Designing a minibinder against a Bacillaceae stress protein

The site on this Bacillaceae stress protein posed a mixed chemical problem. Its helices presented greasy and aromatic side chains (Y102, L106, M112, F113), while its strands and loops carried charges, both positive (K62, K63, R73, K83, R86) and negative (E81, D82). A binder had to cover the former without leaving the latter buried and unpaired.

Target sequence: MFIVGALCLSIASLTACRSNNTKTPTESKQEKKETKVTVDSIMIEFKNVGLQVENQTNLPQKKFGNLRKEGKRIVVPTLGEDKGGRLFEITKKEDLEKVNKYYDKLGNSAPMFFSHTHAKGNFLLQMNGDMKDEEFAKYKDVMDKFIK

Starting binder, 72 residues: ESDVEKEFEELLEKFLDKIDKFFDDKQKESFLEALNEAVFGDATTPEERLKRLKNFITDIEEDNPDIFKKKN

Folding the sequences together gives this model.
């Protein structure tokens, strides 16, 4: 039954090179996206796998602007009104650790302030603690696969 | 003494009054420690401290709309 599916997967990766005709299949030749990971391209990848990242807005300068290259807030409606998270791009490792530590320390001070956090490469995702662990794991998986 | 420092103190006092009822004494100590690191940490100017305090308050209020929209 499904051993065959695994073998087809290997062959499918070959055909995924678009041996087919559909020329503009999925803009398979969008090299810019393949060579550069950004806050925006991560958000697109979240949406591509069906995860919510609504109302993306640039973070204001007071939200760690002196430490980060970029940052956006998102809303995840299934958590409730106006609940969601923030995705940061931070190029210095020590600065990324500062921001990560800020959310961890806040979350340890009172349970209602808990945040899920995940760092990969130059990116840090912070998500409202009301998100279930298994749902947050989906966001982590996208980051782990998409960010080098 | 300055306008910035006065705004800081008023904002901090108002915020702590708003959330005090959600903490017991142990949690309050832990929370004040987190606030102190977030706001004062390595900040050396009153303007930076005010900015950090506003950021800290905004984070908490944005992430807890159920609490800050309803009175407990």
């Amino acid at each position: 039954m499904f051993i065959v599916g695994a073998l087809c997967l290997s062959i499918a990766s070959l055909t995924a090179c678009r041996s087919n005709n559909t020329k503009t299949p999925t803009e398979s030749k969008q090299e810019k996206k393949e060579t550069k990971v950004t806050v925006d391209s991560i958000m697109i990848e979240f949406k591509n796998v069906g995860l919510q990242v609504e109302n993306q807005t640039n973070l204001p300068q007071k939200k760690f602007g002196n430490l980060r290259k970029e940052g956006k807030r998102i809303v995840v409606p299934t958590l409730g009104e106006d609940k969601g998270g923030r995705l940061f791009e931070i190029t210095k490792k020590e600065d990324l650790e500062k921001v990560n530590k800020y959310y961890d320390k806040l979350g340890n001070s009172a349970p209602m302030f808990f945040s899920h956090t995940h760092a990969k490469g130059n990116f840090l995702l912070q998500m409202n603690g009301d998100m279930k662990d298994e749902e947050f794991a989906k966001y982590k998986d996208v980051m782990d696969k998409f960010i080098k | 003494e300055s306008d910035v420092e006065k705004e800081f103190e008023e904002l901090l006092e108002k915020f702590l009054d708003k959330i005090d009822k959600f903490f017991d004494d142990k949690q309050k100590e832990s929370f004040l420690e987190a606030l102190n690191e977030a706001v004062f940490g390595d900040a050396t100017t009153p303007e930076e401290r005010l900015k950090r305090l506003k950021n800290f308050i905004t984070d908490i209020e944005e992430d807890n709309p159920d609490i800050f929209k309803k009175k407990n």

All structures and effects here were computed, not measured. Each mutant changed only the binder and was compared with the working design, the best one up to that point.

1. Modeling suggested that, upon F22Y/S30I/I60L, the binder lost affinity for the target. F22 had rested on target M112, S30 on target S109, and I60 on target L106 and F113. The mutant had no reliable pose, so the contacts could not show which change was responsible.

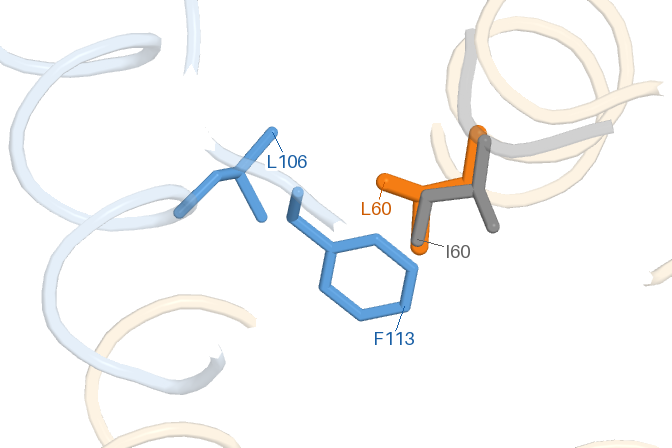
I60L beside target L106 and F113, with the old side chain gray, the new one orange and target residues blue. Throughout, dashed lines are the polar contacts of just the one model drawn; the description keeps to bonds found in a majority of the models.

2. With S30P/I60F/E62R applied, predicted binding was reduced, and the placement was again uncertain. Binder E62 had formed salt bridges with target R73 and R86, which an arginine would be expected to repel. Proline could also have disturbed helix 2, and phenylalanine could have crowded target L106 and F113.

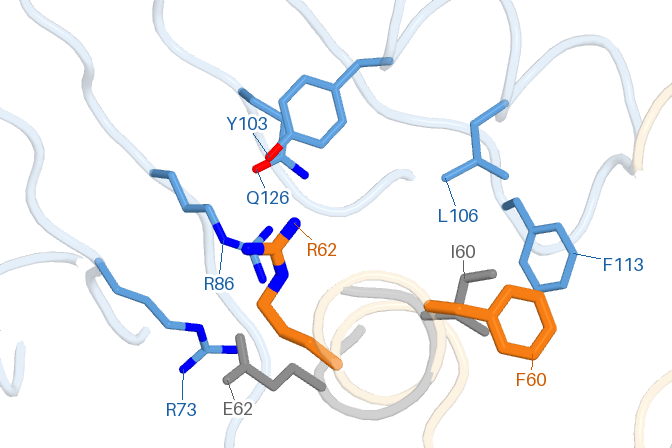
E62R/I60F laid onto the earlier pose, near target R73, R86, L106 and F113.

3. F23I/A34I/N55T probably improved binding greatly, according to the model, and became the working design. Loop residue 23 moved from target A110 and F113 to M112, while binder Q27 picked up A110. In helix 2, I34 reached target L106 as well as K105. In helix 3, T55 stayed against target K62 and K63 but gave up the hydrogen bonds to K63. Better nonpolar packing was a plausible cause, though no change was isolated.

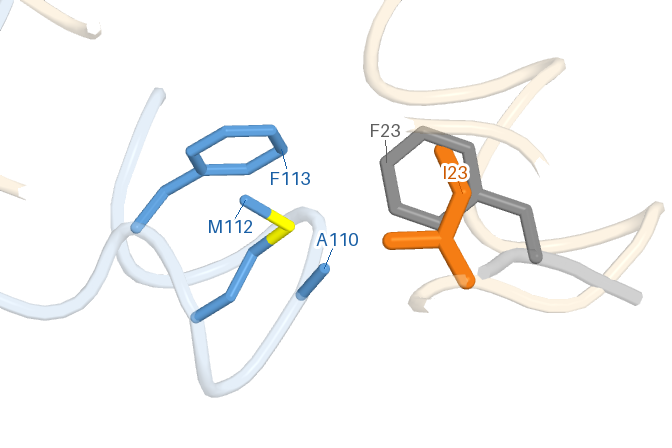
F23I with target A110, M112 and F113.

4. Modeling suggested that, upon F22L/T55I/D63K, the binder lost much of its affinity, and no convincing pose emerged. Binder D63 had paired with target R86 and hydrogen-bonded to target Q126 and N128. Lysine there would face a like charge, making it a likelier suspect than the change to F22, which only grazed target M112. T55I could also have contributed.

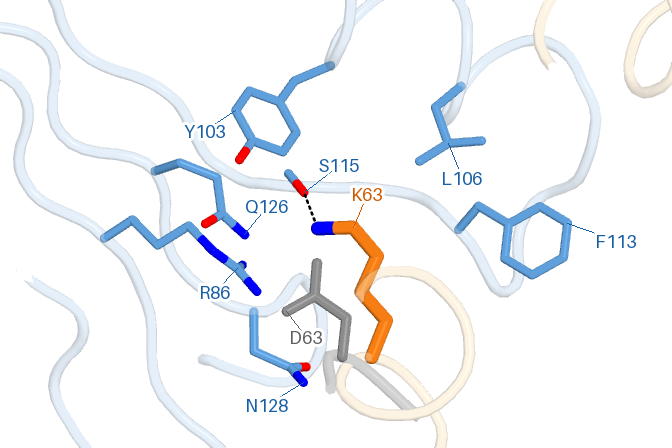
D63K near target R86, Q126 and N128.

5. With Q27N/K69Y/N72K applied, modeled binding was sharply reduced. The shorter N27 left target A110 for S109, hydrogen-bonding to its backbone, and binder I23 traded target M112 for F113. Y69 lost the salt bridge to target D82, while position 72 had no lasting contact either way. The new contacts apparently did not make up for those lost.

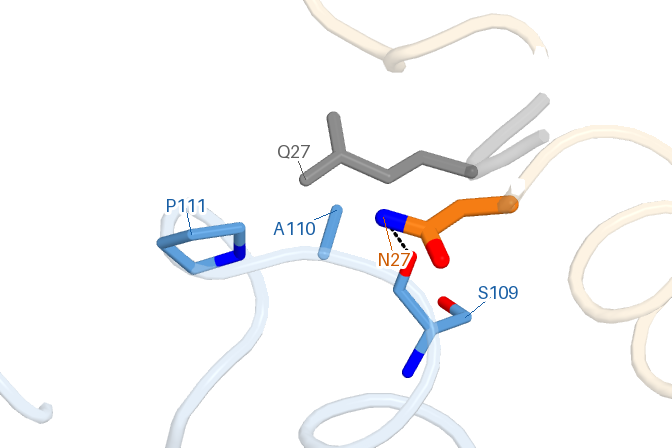
Q27N with target S109, A110 and P111.

6. Q27N/I34V/D63E probably impaired binding badly, going by the prediction. The pose shifted, with V34 adding target Y102 and E63 keeping target R86 but losing Q126. As in the previous mutant, N27 sat on target S109 and binder I23 left target M112, which cast suspicion on the shared Q27N.

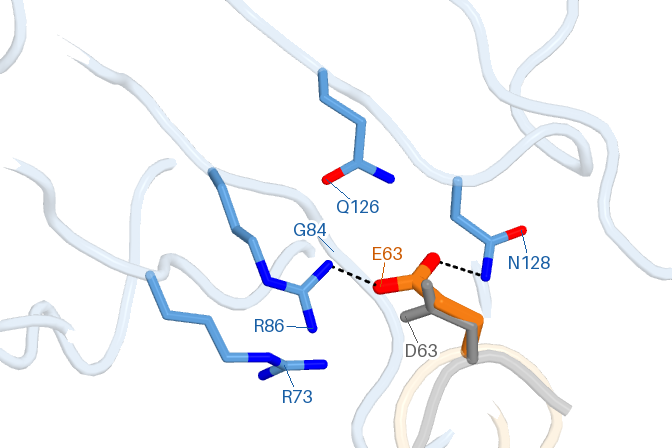
D63E near target R86, Q126 and N128, with the old binder laid onto the new pose.

7. Modeling suggested that, upon I19V/F56Y/I67F, affinity fell steeply. V19 lost its light touch on target M112 and F113. Y56 added target L106 to Y102, and F67 leaned more firmly on target M112, but the pose moved and binder I34 came off L106. The larger aromatic groups may have displaced existing packing.

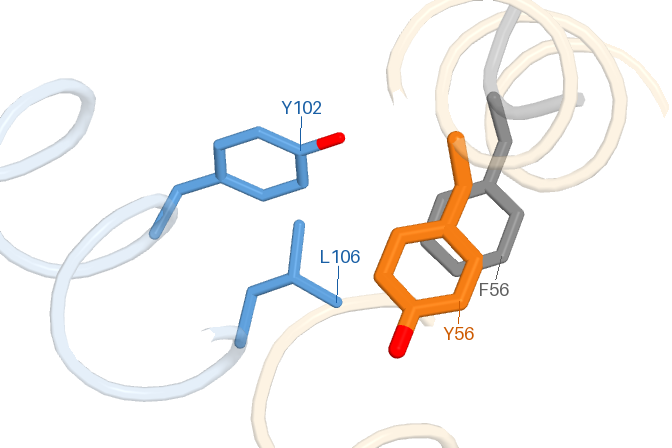
F56Y against target Y102 and L106.

8. With I34V applied alone, predicted binding was enhanced, and this became the working design. Valine touched target K105 and L106 just as isoleucine had, so the contacts did not explain the gain; the smaller side chain may simply have fitted more easily. The result also suggested that mutant 6 had suffered from its other changes.

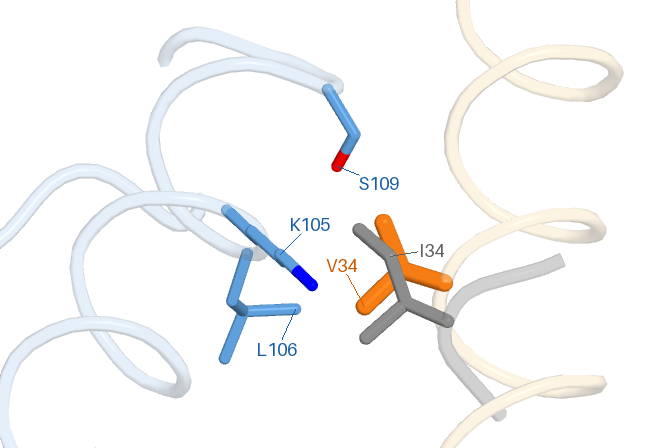
I34V with target K105, L106 and S109.

9. F31Y/A38R/P65S was predicted to impair binding severely, leaving no trustworthy pose. F31 had lain on target L106 and F113, where a hydroxyl might be costly to bury. Arginine added bulk and charge near target Y102, and serine removed a rigid proline that had rested on target D82 and K83.

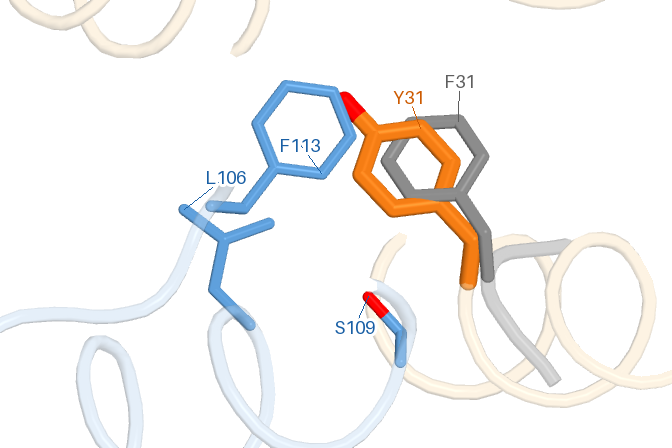
F31Y near target L106, S109 and F113.

10. Modeling suggested that, upon F22S/I60V/E62D, the binder lost a great deal of affinity. The pose shifted, and although S22 touched target M112, V60 held only target F113 and no longer L106. D62 kept its salt bridge to target R86 but lost the one to R73. Both helix 3 side chains appeared too short to span their two partners.

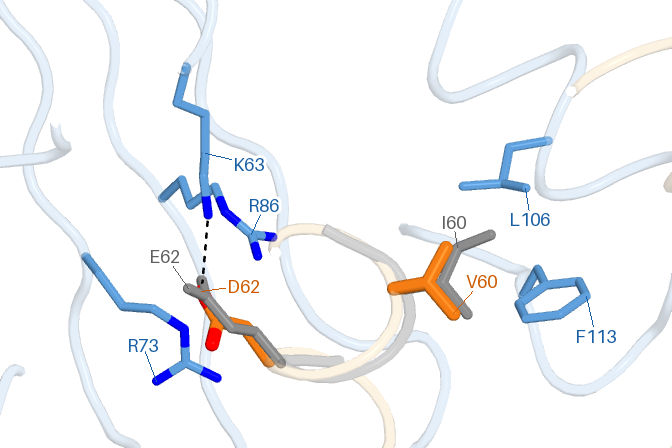
E62D/I60V with target R73, R86, L106 and F113.

11. With F56A/P65R/K69H applied, binding was presumably reduced, as modeled. A56 hardly reached target Y102, though binder A38 and V39 gained contact with it. In the final loop, R65 formed a salt bridge with target D82 but left K83, and H69 lost the bridges to target E81 and D82. Removing the aromatic ring may have mattered, but it was not tested separately.

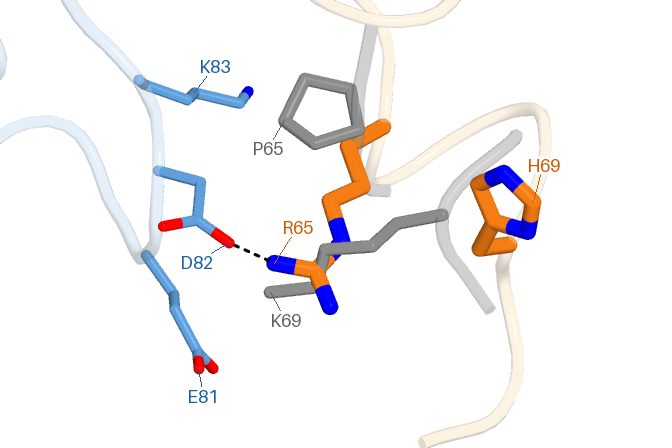
P65R/K69H near target E81, D82 and K83.

12. D25G/E48D/D59E probably improved binding, by the prediction, and all three changes were carried forward. Position 25 stayed clear of the target, while D48 gained a salt bridge to target K62. E59 kept the bridges to target K63 and R86 and added hydrogen bonds to target Y102 and Y103. Its extra methylene seemed to let one carboxylate serve both the basic residues and the tyrosines, although D48 could share the credit.

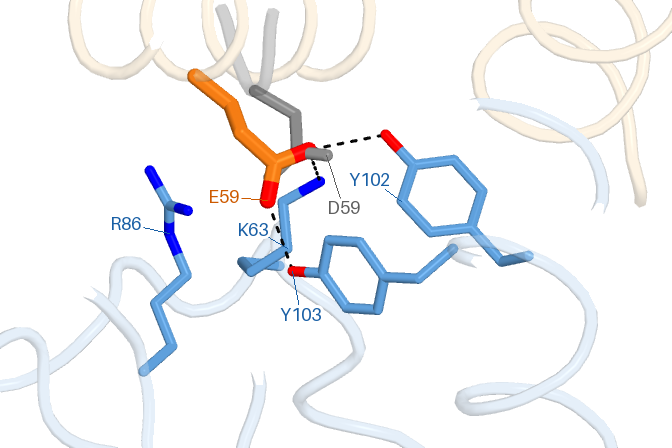
D59E among target K63, R86, Y102 and Y103.

13. Modeling suggested that, upon I19L/T55V/K69G, the binder gained affinity, making this the working design. In helix 1, L19 covered target M112 as well as F113. V55, with a methyl in place of threonine's hydroxyl, added target P60 to K62 and K63, and binder N64 settled on target M112. G69 gave up a salt bridge to target E81, so the broader packing apparently outweighed that loop contact.

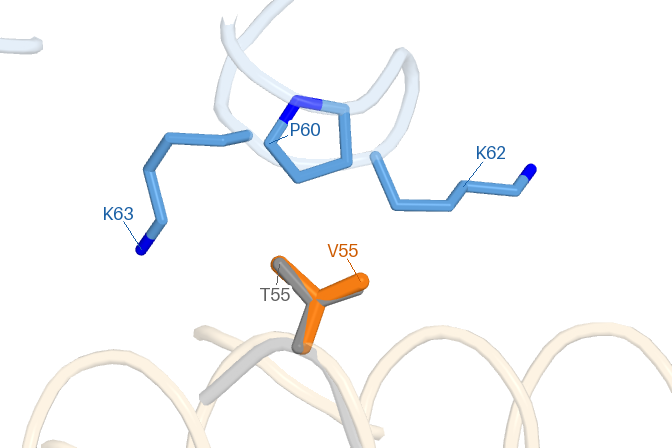
T55V against target P60, K62 and K63.

14. With F15A/G41V/I67V applied, predicted binding was roughly maintained, and the changes were not kept. Positions 15 and 41 remained off the interface, and V67 still touched target M112. Binder D66 lost its bridge to target K83 and approached target E81, with little apparent net cost.

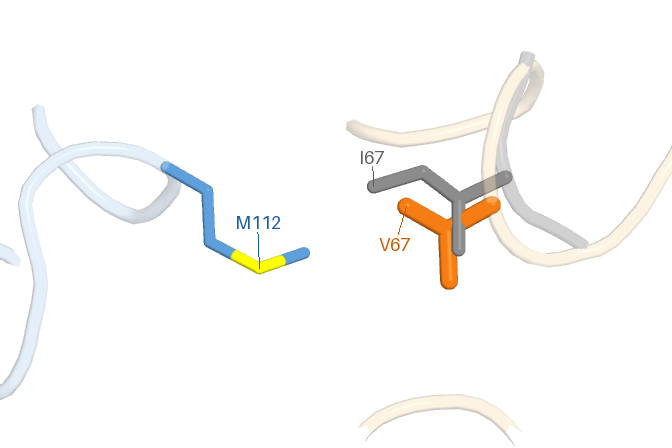
I67V beside target M112.

15. V34L/E59M/I60Y probably impaired binding heavily, by the model's account, and gave no dependable pose. Methionine could not reproduce E59's salt bridges and hydrogen bonds to target K63, R86, Y102 and Y103. Positions 34 and 60, both against target L106, also grew at once, so crowding was another possible cause.

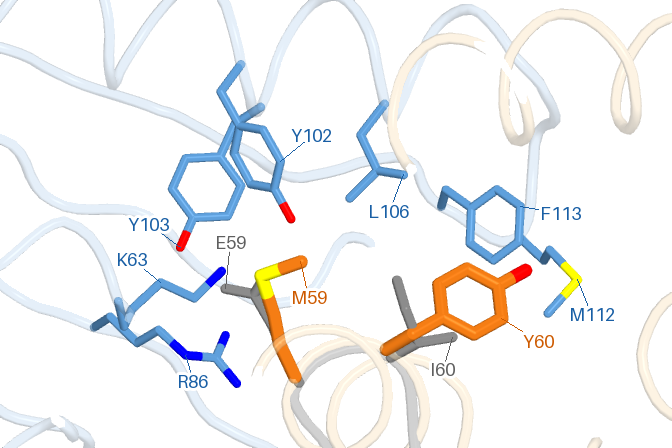
E59M/I60Y laid onto the earlier pose, near target K63, R86, Y102, Y103, L106 and F113.

16. Modeling suggested that, upon S30I/V55I/E62K, much affinity was lost, along with any well-defined pose. Lysine replaced the acid that had bridged target R73 and R86, a likely source of repulsion. The isoleucines added bulk against target S109 and around target P60, K62 and K63. Each had appeared in an earlier losing mutant, but never alone.

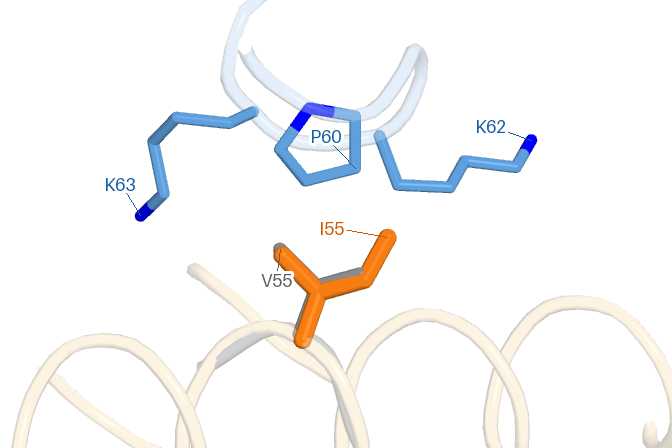
V55I laid onto the earlier pose, near target P60, K62 and K63.

17. With L19W/E62R/N64M applied, computed binding was strongly reduced. W19 kept target M112 and F113, and M64 added F113 to M112. R62 found target D82, but it lost both original salt bridges and sat close to the positive target R73. Binder E59 also lost its bridge to target K63. The extra greasy contact seemingly could not pay for the disrupted charge network.

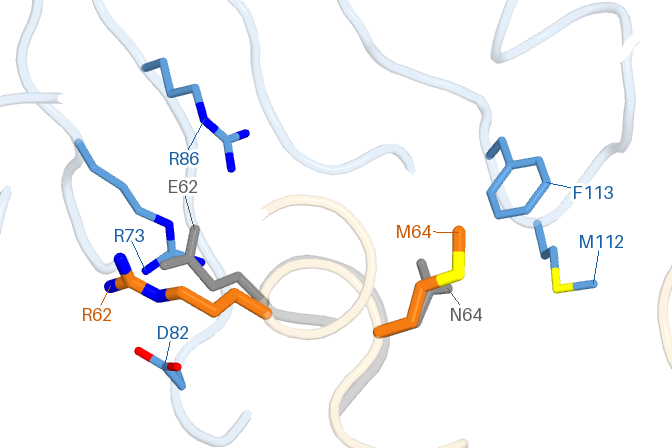
E62R/N64M with target R73, D82, R86, M112 and F113.

The best design overall was mutant 13, which carried I19L/F23I/D25G/A34V/E48D/N55V/D59E/K69G. It had a confidently modeled interface and was predicted to bind far better than the start.

Final sequence: ESDVEKEFEELLEKFLDKLDKFIDGKQKESFLEVLNEAVFGDATTPEDRLKRLKVFITEIEEDNPDIFGKKN

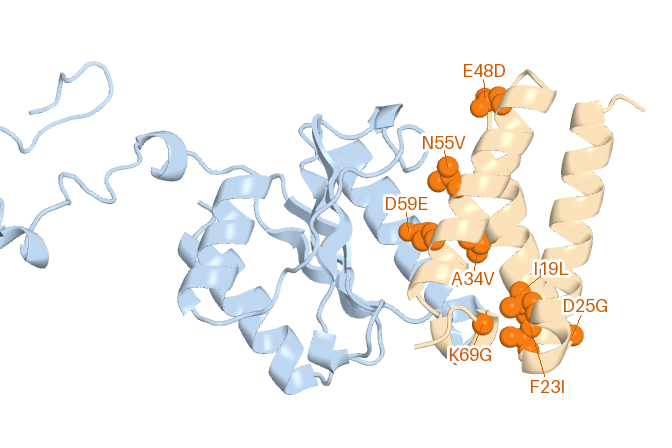
The final complex, with the target pale blue, the binder pale orange and side chains that differ from the start as orange spheres.

The predictions favored an acidic face on helix 3: D48 toward target K62, E59 toward target K63, R86 and the two tyrosines, E62 between target R73 and R86, and D63 on target R86. Beside it, they favored closely fitted nonpolar side chains: L19 and I23 at the target M112/F113 patch, F31 and I60 on target L106 and F113, F56 on target Y102, V34 on target Y102, K105 and L106, and V55 by target P60. Binder positions 15, 41, 67 and 69 looked more forgiving.

The changes to avoid were positive charge at binder 62 or 63, loss of the acid at 59, shortening Q27 or E62, replacing I60, and extra bulk at 30 or 55. Only I34V was tested alone, so these warnings remained inferences from combined changes.